# Minibinder design against a Rhodoferax antarcticus Dps family protein

The target was bacterioferretin, a Dps family protein from Rhodoferax antarcticus. Its site was a mostly helical surface of mixed hydrophobic and charged residues, bordered by loops. Nothing was measured in the laboratory: all structures and binding effects were computational predictions.

Target sequence: MTSRSAHIQFTTAIERVPTIPGMSHWPMDGSASQHEVLGTLNDAMANAIVCLLRYRSHHFLARSARSYAAAWDFLDHSNNQQGHADLIAEQIVLLGGQPDFTPDKLLQQCRAEHTNDPTVTDMLSENLIAAHLLVDDYRQFIVFLRDAYPTTRRMLESILEVEQAHVVELAQLLQVESACAWPLRRGHESH

Starting binder, 64 residues: MSEEELKRKEERLARDIEILRAIASSPTYRDSPVAEELEQLIRIFEQLRERARQAREEARRERR

Folding the sequences together gives this model.
């Protein structure tokens, strides 16, 4: 990590992009290791499960805060993440690997810093960062695969399309919420 | 919100802005159909950080 706090392990792909061997060498030798592809698929699957749990938690917190538009959007995307994890797991098995659902793998994908008692604005902000990181990670992975794994590539492209739409939805919600993002200053009555 | 809570919020936003700028610099991201949304998000976060800074400064004055 280049001086920033660890957040989501899949998000360390930003620091991995300039150092991911397959991205640098893929077109020249055309032989991304199947071990590398399976490892990256397992990272993506674990990240989807972590995102599922984060969105599910945020769904209930947003309902408690009576922010129903955000709450239902979070639930919908929690369900989408479950579907994405299943799609990725199927590709892992198809390629002869084993999906890794162990708690240790999931913890590697978790953010190290978590806001206690987040506002809806905090939740939207966290989810938007994660969504943009995920878009970048999937775009990098798709480039890494090139034409060597066409079924896997097609599956990742379908996930990417959903995640890009989700960015727009979350951004719209954040713009509405950010107009009231701050706690009121000392606007308490002096009476 | 306490001055310390506002300081932590400001610091989180600063780190988040750095993450977003790193994504914006990614060669694979610049052609993304949501690249403009990323730039807009950075602007929103900068506004939120400035609001947190101002609220913290105001809370500090109230205690002194």
């Amino acid at each position: 990590m280049t001086s920033r706090s660890a957040h989501i392990q899949f998000t360390t792909a930003i620091e991995r992009v300039p150092t991911i061997p397959g991205m640098s060498h893929w077109p020249m030798d055309g032989s991304a290791s199947q071990h590398e592809v399976l490892g990256t698929l397992n990272d993506a699957m674990a990240n989807a499960i972590v995102c599922l749990l984060r969105y599910r938690s945020h769904h209930f917190l947003a309902r408690s805060a009576r922010s129903y538009a955000a709450a239902w959007d979070f639930l919908d995307h929690s369900n989408n993440q479950q579907g994405h994890a299943d799609l990725i797991a199927e590709q892992i098995v198809l390629l002869g690997g084993q999906p890794d659902f162990t708690p240790d793998k999931l913890l590697q994908q978790c953010r190290a810093e978590h806001t206690n008692d987040p506002t809806v604005t905090d939740m939207l902000s966290e989810n938007l960062i994660a969504a943009h990181l995920l878009v970048d990670d999937y775009r990098q992975f798709i480039v890494f695969l090139r034409d060597a794994y066409p079924t896997t590539r097609r599956m990742l492209e379908s996930i990417l399309e959903v995640e890009q739409a989700h960015v727009v939805e979350l951004a719209q919600l954040l713009q509405v919420e950010s107009a009231c993002a701050w706690p009121l200053r000392r606007g308490h009555e002096s009476h | 919100m306490s001055e310390e809570e506002l300081k932590r919020k400001e610091e989180r936003l600063a780190r988040d802005i750095e993450i977003l700028r790193a994504i914006a610099s990614s060669p694979t991201y610049r052609d993304s159909p949501v690249a403009e949304e990323l730039e807009q998000l950075i602007r929103i976060f900068e506004q939120l950080r400035e609001r947190a800074r101002q609220a913290r400064e105001e809370a500090r004055r109230e205690r002194r």

Binder helix 1 lay along target Ile129 and Leu133, with salt bridges to Glu113 and Asp122. The short helix 2 met target Asp136 and Arg139, and helix 3 ran past target His132 and Leu128 toward Trp182. Each candidate was made from the working design, the best so far, and compared with it.

## Helix 3 and the preceding loop

The R49K/E62R candidate was predicted to bind about as tightly as the starting binder, which remained the working design. Neither helix 3 position held a steady target contact before or after, which probably explained why even a charge reversal was tolerated.

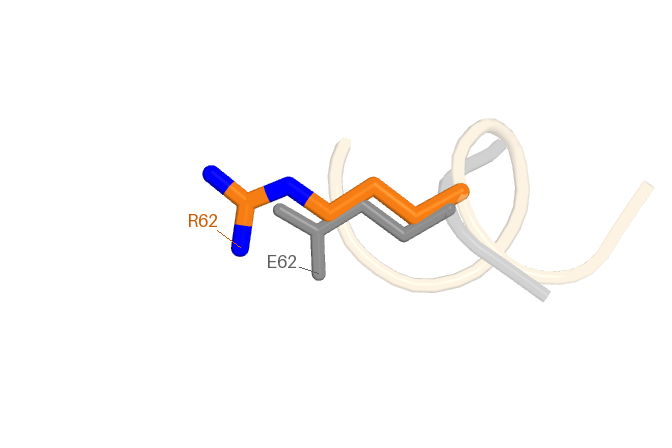
E62R, with no target residue close enough to draw; close-ups show old side chains in gray, new ones in orange and target residues in blue. The close-ups each come from a single predicted structure, whose polar contacts are dashed; the description keeps to bonds found in a majority of the models.

With S32E/Q47F, predicted binding weakened greatly, and the pair was dropped. In the binder loop, Glu32 replaced serine's packing against target Arg139 with a salt bridge, while Phe47 reached target Cys180, where glutamine had no steady contact. However, the pose shifted, and binder Ile23 and Ser26 lost their hold on target Asp136. The new contacts apparently did not compensate.

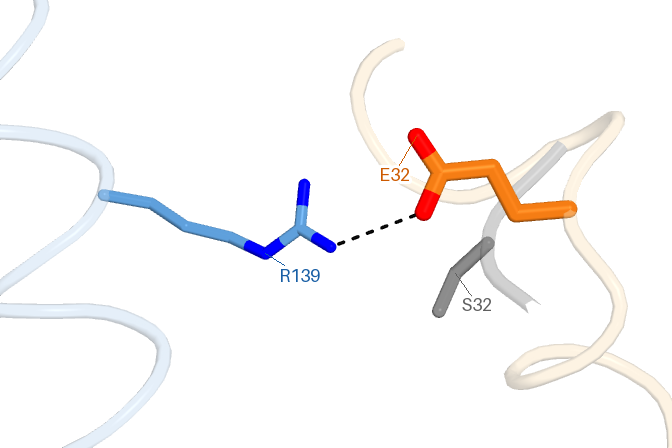
S32E beside target Arg139, with the old binder overlaid on the new pose.

E37I/Q47M strongly disfavored complex formation in the model and was discarded. Binder Glu37 had only grazed target His132, Val167, Val168 and Ala171. No reliable pose emerged for the candidate, so contacts could not explain the result.

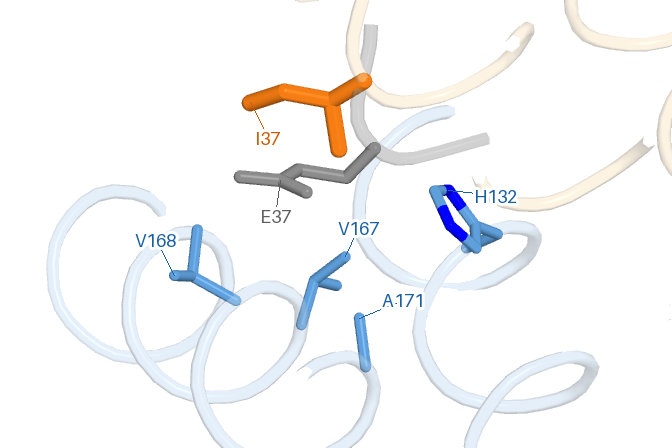
E37I with target His132, Val167, Val168 and Ala171.

## Helix 2 and the Arg139 patch

T28A/L38S impaired predicted binding and was not kept. Binder Thr28 had hydrogen-bonded to target Asp136, bonded through its backbone to Arg139 and rested against Gln140; alanine held none of these steadily. In helix 3, Ser38 lost most of leucine's contact with target His132, and the pose moved. The two effects could not be separated.

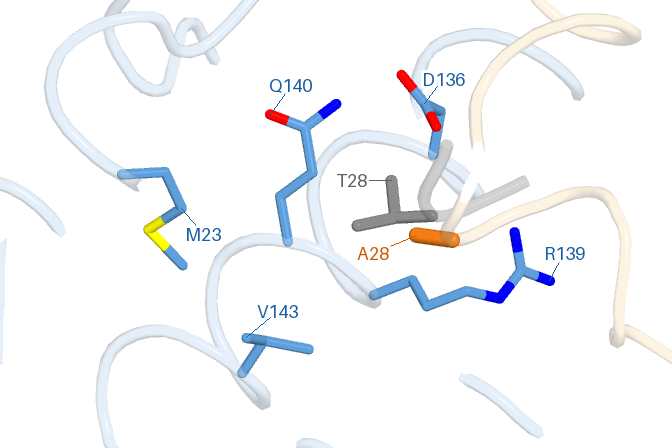
T28A with target Asp136, Arg139, Gln140 and Val143.

Judged against the working design, T28L conferred improved predicted binding and was carried forward. Leucine gave up the hydrogen bond to target Asp136, as did binder Ser26, but kept the backbone bond to Arg139 and packed against Arg139, Gln140 and Val143. Nonpolar contact with these side chains seemed to outweigh the lost bonds.

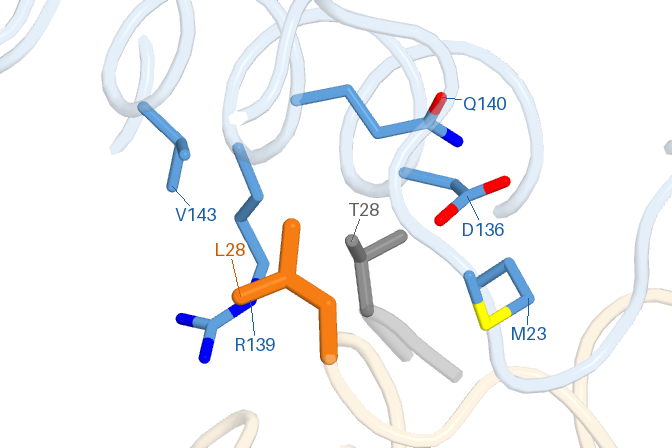
T28L with target Asp136, Arg139, Gln140 and Val143.

The D16E/L28D candidate was expected to bind far less tightly, and Leu28 stayed. In helix 1, Glu16 preserved the contact with target Ile129 and added a hydrogen bond to Ser125. Asp28 lost leucine's contacts and placed a negative charge near target Asp136. Repulsion plausibly drove the accompanying pose shift, though neither replacement was tested alone.

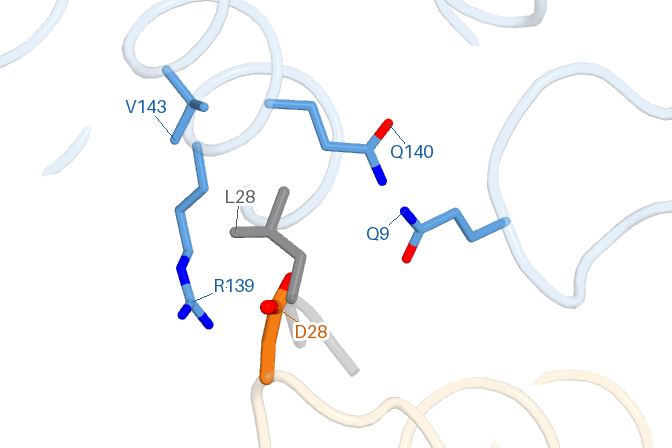
L28D with target Arg139, Gln140 and Val143.

## Helix 3 along His132 and Leu174

When S25I/L41A was introduced, predicted binding stayed about the same, and the working design was unchanged. Binder position 25 had no steady target contact with either side chain. Ala41 only brushed target Leu128, against which leucine had packed, suggesting that hydrophobic bulk here was dispensable.

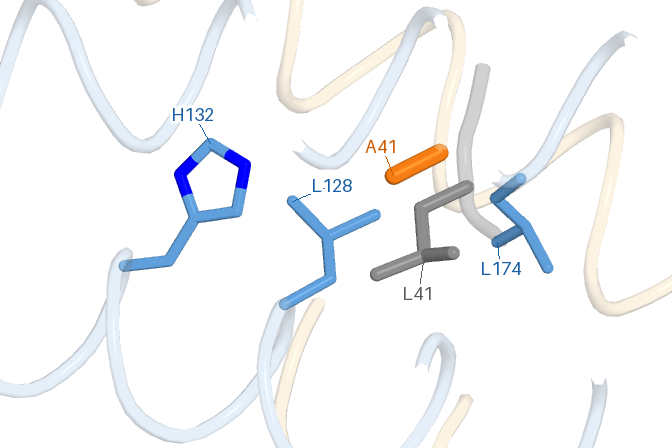
L41A with target Leu128, His132 and Leu174.

A22R/I44G left modelled complex formation essentially unaffected and was not adopted. Binder Ala22 had skimmed target Val17 and Pro18, and arginine found no steady partner. Gly44 surrendered isoleucine's packing against target Leu174 and Gln175. A new salt bridge between binder Asp16 and target Arg111 may have offset that loss.

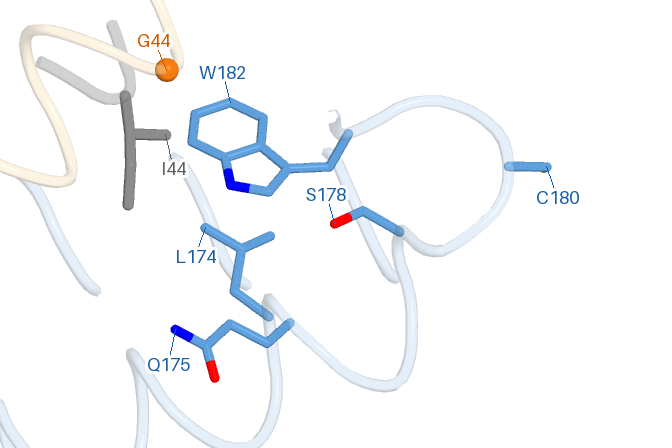
I44G with target Leu174, Gln175, Ser178, Cys180 and Trp182.

L38G/L41D improved predicted binding and entered the working design. Gly38 lost most of leucine's contact with target His132. Asp41 still lay against target Leu128 and added a hydrogen bond to His132, a natural partner for a carboxylate. Binder Leu20 also reached His132, and Ser26 regained its bond to target Asp136. Glycine may have made room around the histidine, but credit belonged to the pair.

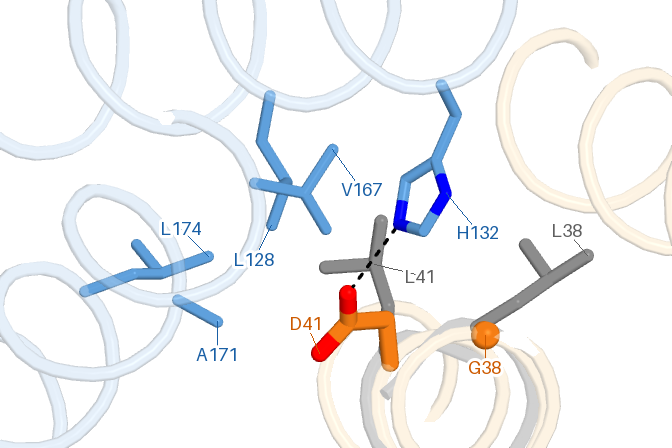
L41D and L38G around target Leu128 and His132.

Relative to this working design, P33A/L48Y diminished predicted binding and was set aside. In the binder loop, Ala33 retained little of proline's contact with target Gln164. Tyr48 kept leucine's contact with target Leu174 but exchanged Thr121 for Ser178. The pose shifted and binder Asp41 and Ile44 lost packing, perhaps because of a looser loop or the bulkier ring.

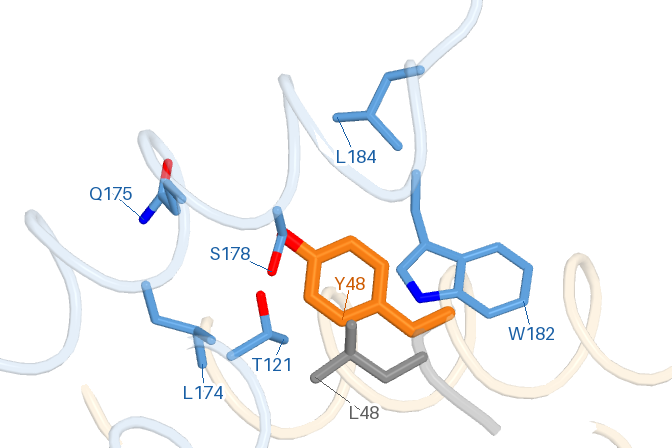
L48Y with target Thr121, Leu174 and Ser178.

## Helices 1 and 3 around Ile129

The R12Y/I23T candidate was predicted to bind less tightly and was not retained. In helix 1, Tyr12 lay against target Glu113 and Thr115 but could not replace arginine's salt bridge to Asp122. The smaller, polar Thr23 kept only target His132 from isoleucine's contacts, losing Leu133 and Asp136. Either loss could have mattered.

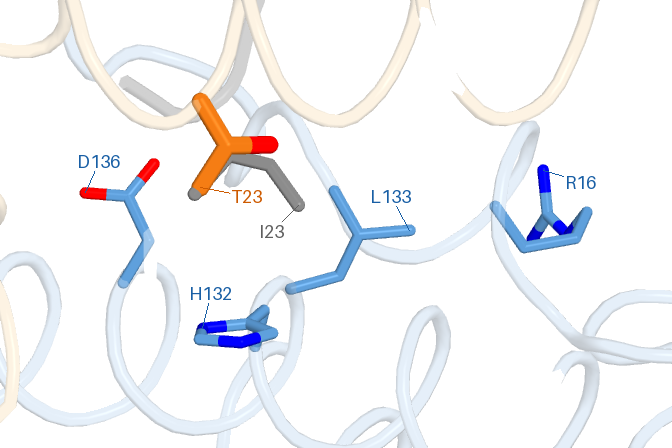
I23T with target His132, Leu133 and Asp136.

With D41N/F45K, computed binding fell sharply, and the working design stood. Binder Asn41 reproduced aspartate's contacts with target Leu128 and His132. Lys45 traded phenylalanine's packing against target Ser125, Leu128 and Ile129 for hydrogen bonds to Ser125, and binder Arg12 lost its salt bridge. A charge on this hydrophobic patch was the likelier cause, although losing the charge of Asp41 may have contributed.

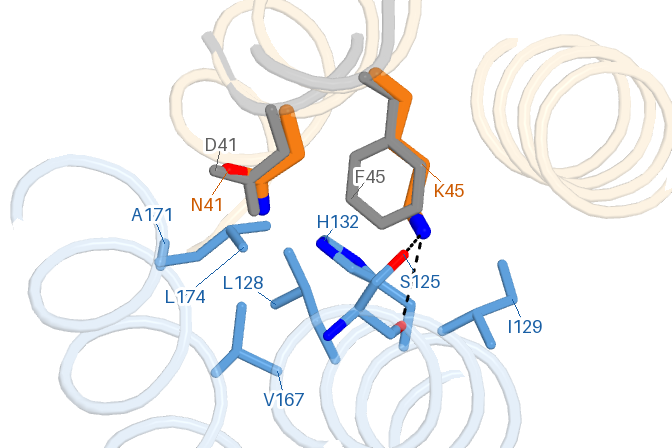
D41N and F45K with target Ser125, Leu128, Ile129 and His132.

I19A/F45V left predicted complex formation about level and was not taken forward. Binder Ala19 kept only a faint touch on target Leu133, where isoleucine had also packed against Ala13 and Ile129. Val45 just reached target Ser125 and Ile129. Position 45 thus seemed not to need a ring, and lysine's charge looked more costly than lost bulk.

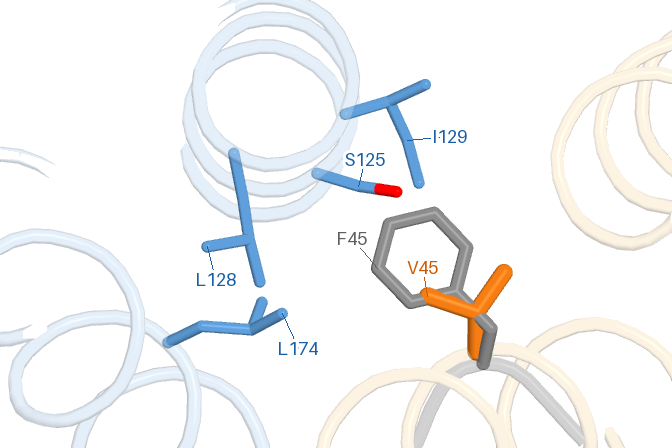
F45V with target Ser125, Leu128, Ile129 and Leu174.

## The edges of the site

L28A/Q40V improved modelled binding and joined the working design. Binder Ala28 lost leucine's contact with target Val143 but kept the backbone bond to Arg139 and the packing against Arg139 and Gln140. Val40 packed against target Trp182, whereas glutamine had only grazed Gln175. That hydrophobic contact may have supplied the gain, though it was not isolated. Alanine at position 28 had fared worse alongside L38S, so its effect appeared to depend on context.

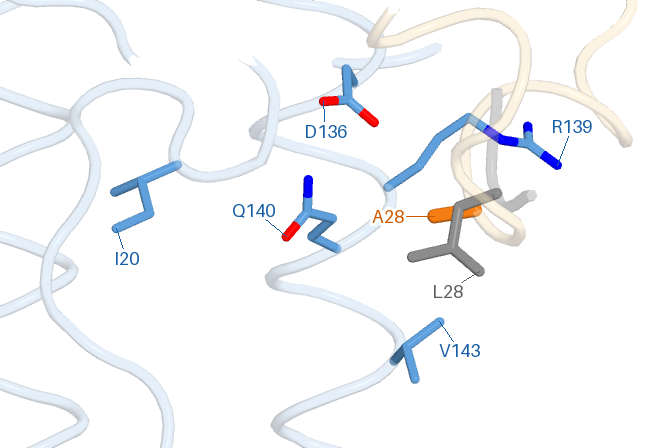
L28A with target Asp136, Arg139, Gln140 and Val143.

Against that working design, R15L/E37I conferred greatly diminished predicted binding and was dropped. Binder Leu15 lost arginine's salt bridge to target Glu113. The pose shifted, and Ile37 met target His132 instead of glutamate's partners, Val167 and Ala171. Both candidates containing E37I fared much worse, which cast suspicion on it, but each carried another replacement.

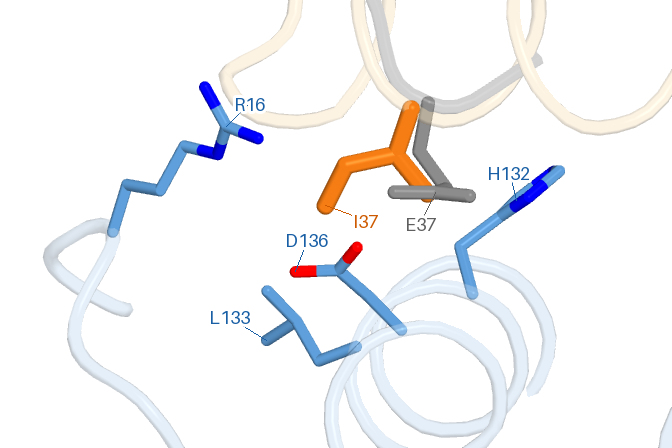
E37I with target Arg16, His132, Leu133 and Asp136, the old binder overlaid on the new pose.

## What the target favored

The best design carried T28A/L38G/Q40V/L41D. It was predicted to bind far better than the starting binder, with a confidently modelled interface.

Final binder: MSEEELKRKEERLARDIEILRAIASSPAYRDSPVAEEGEVDIRIFEQLRERARQAREEARRERR

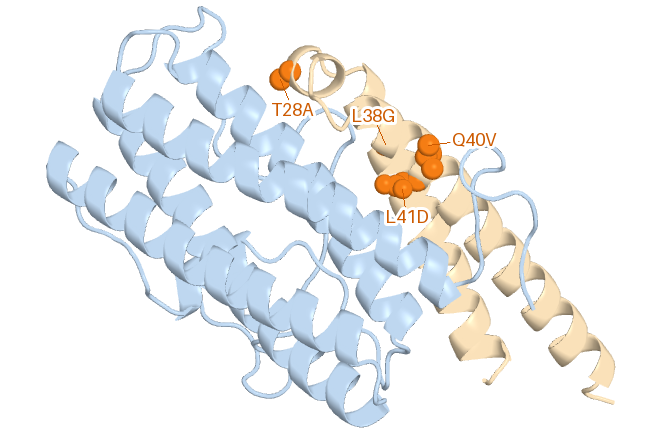
The final complex, with the target in pale blue, the binder in pale orange and side chains that differ from the start as orange spheres.

The predictions favored surrounding target His132 with hydrogen bonds from binder Asp41 and Tyr29 and hydrophobic packing from Leu20 and Ile23, with glycine at 38 accompanying Asp41. They favored leucine or, in the later design, alanine at binder position 28, with its backbone bonded to target Arg139, and valine at 40 against target Trp182. Binder Arg12 and Arg15 appeared worth keeping opposite target Asp122 and Glu113, as did Pro33, Glu37 and Leu48, though all were changed only in pairs. Binder position 45 suited a nonpolar side chain, and less bulk was tolerated there and at 19 and 44.

The predictions argued most strongly against candidates with a negative charge near target Asp136, lysine over target Leu128 and Ile129, or isoleucine at binder position 37. The same held for Glu32 with Phe47, whose new contacts came with a displaced pose.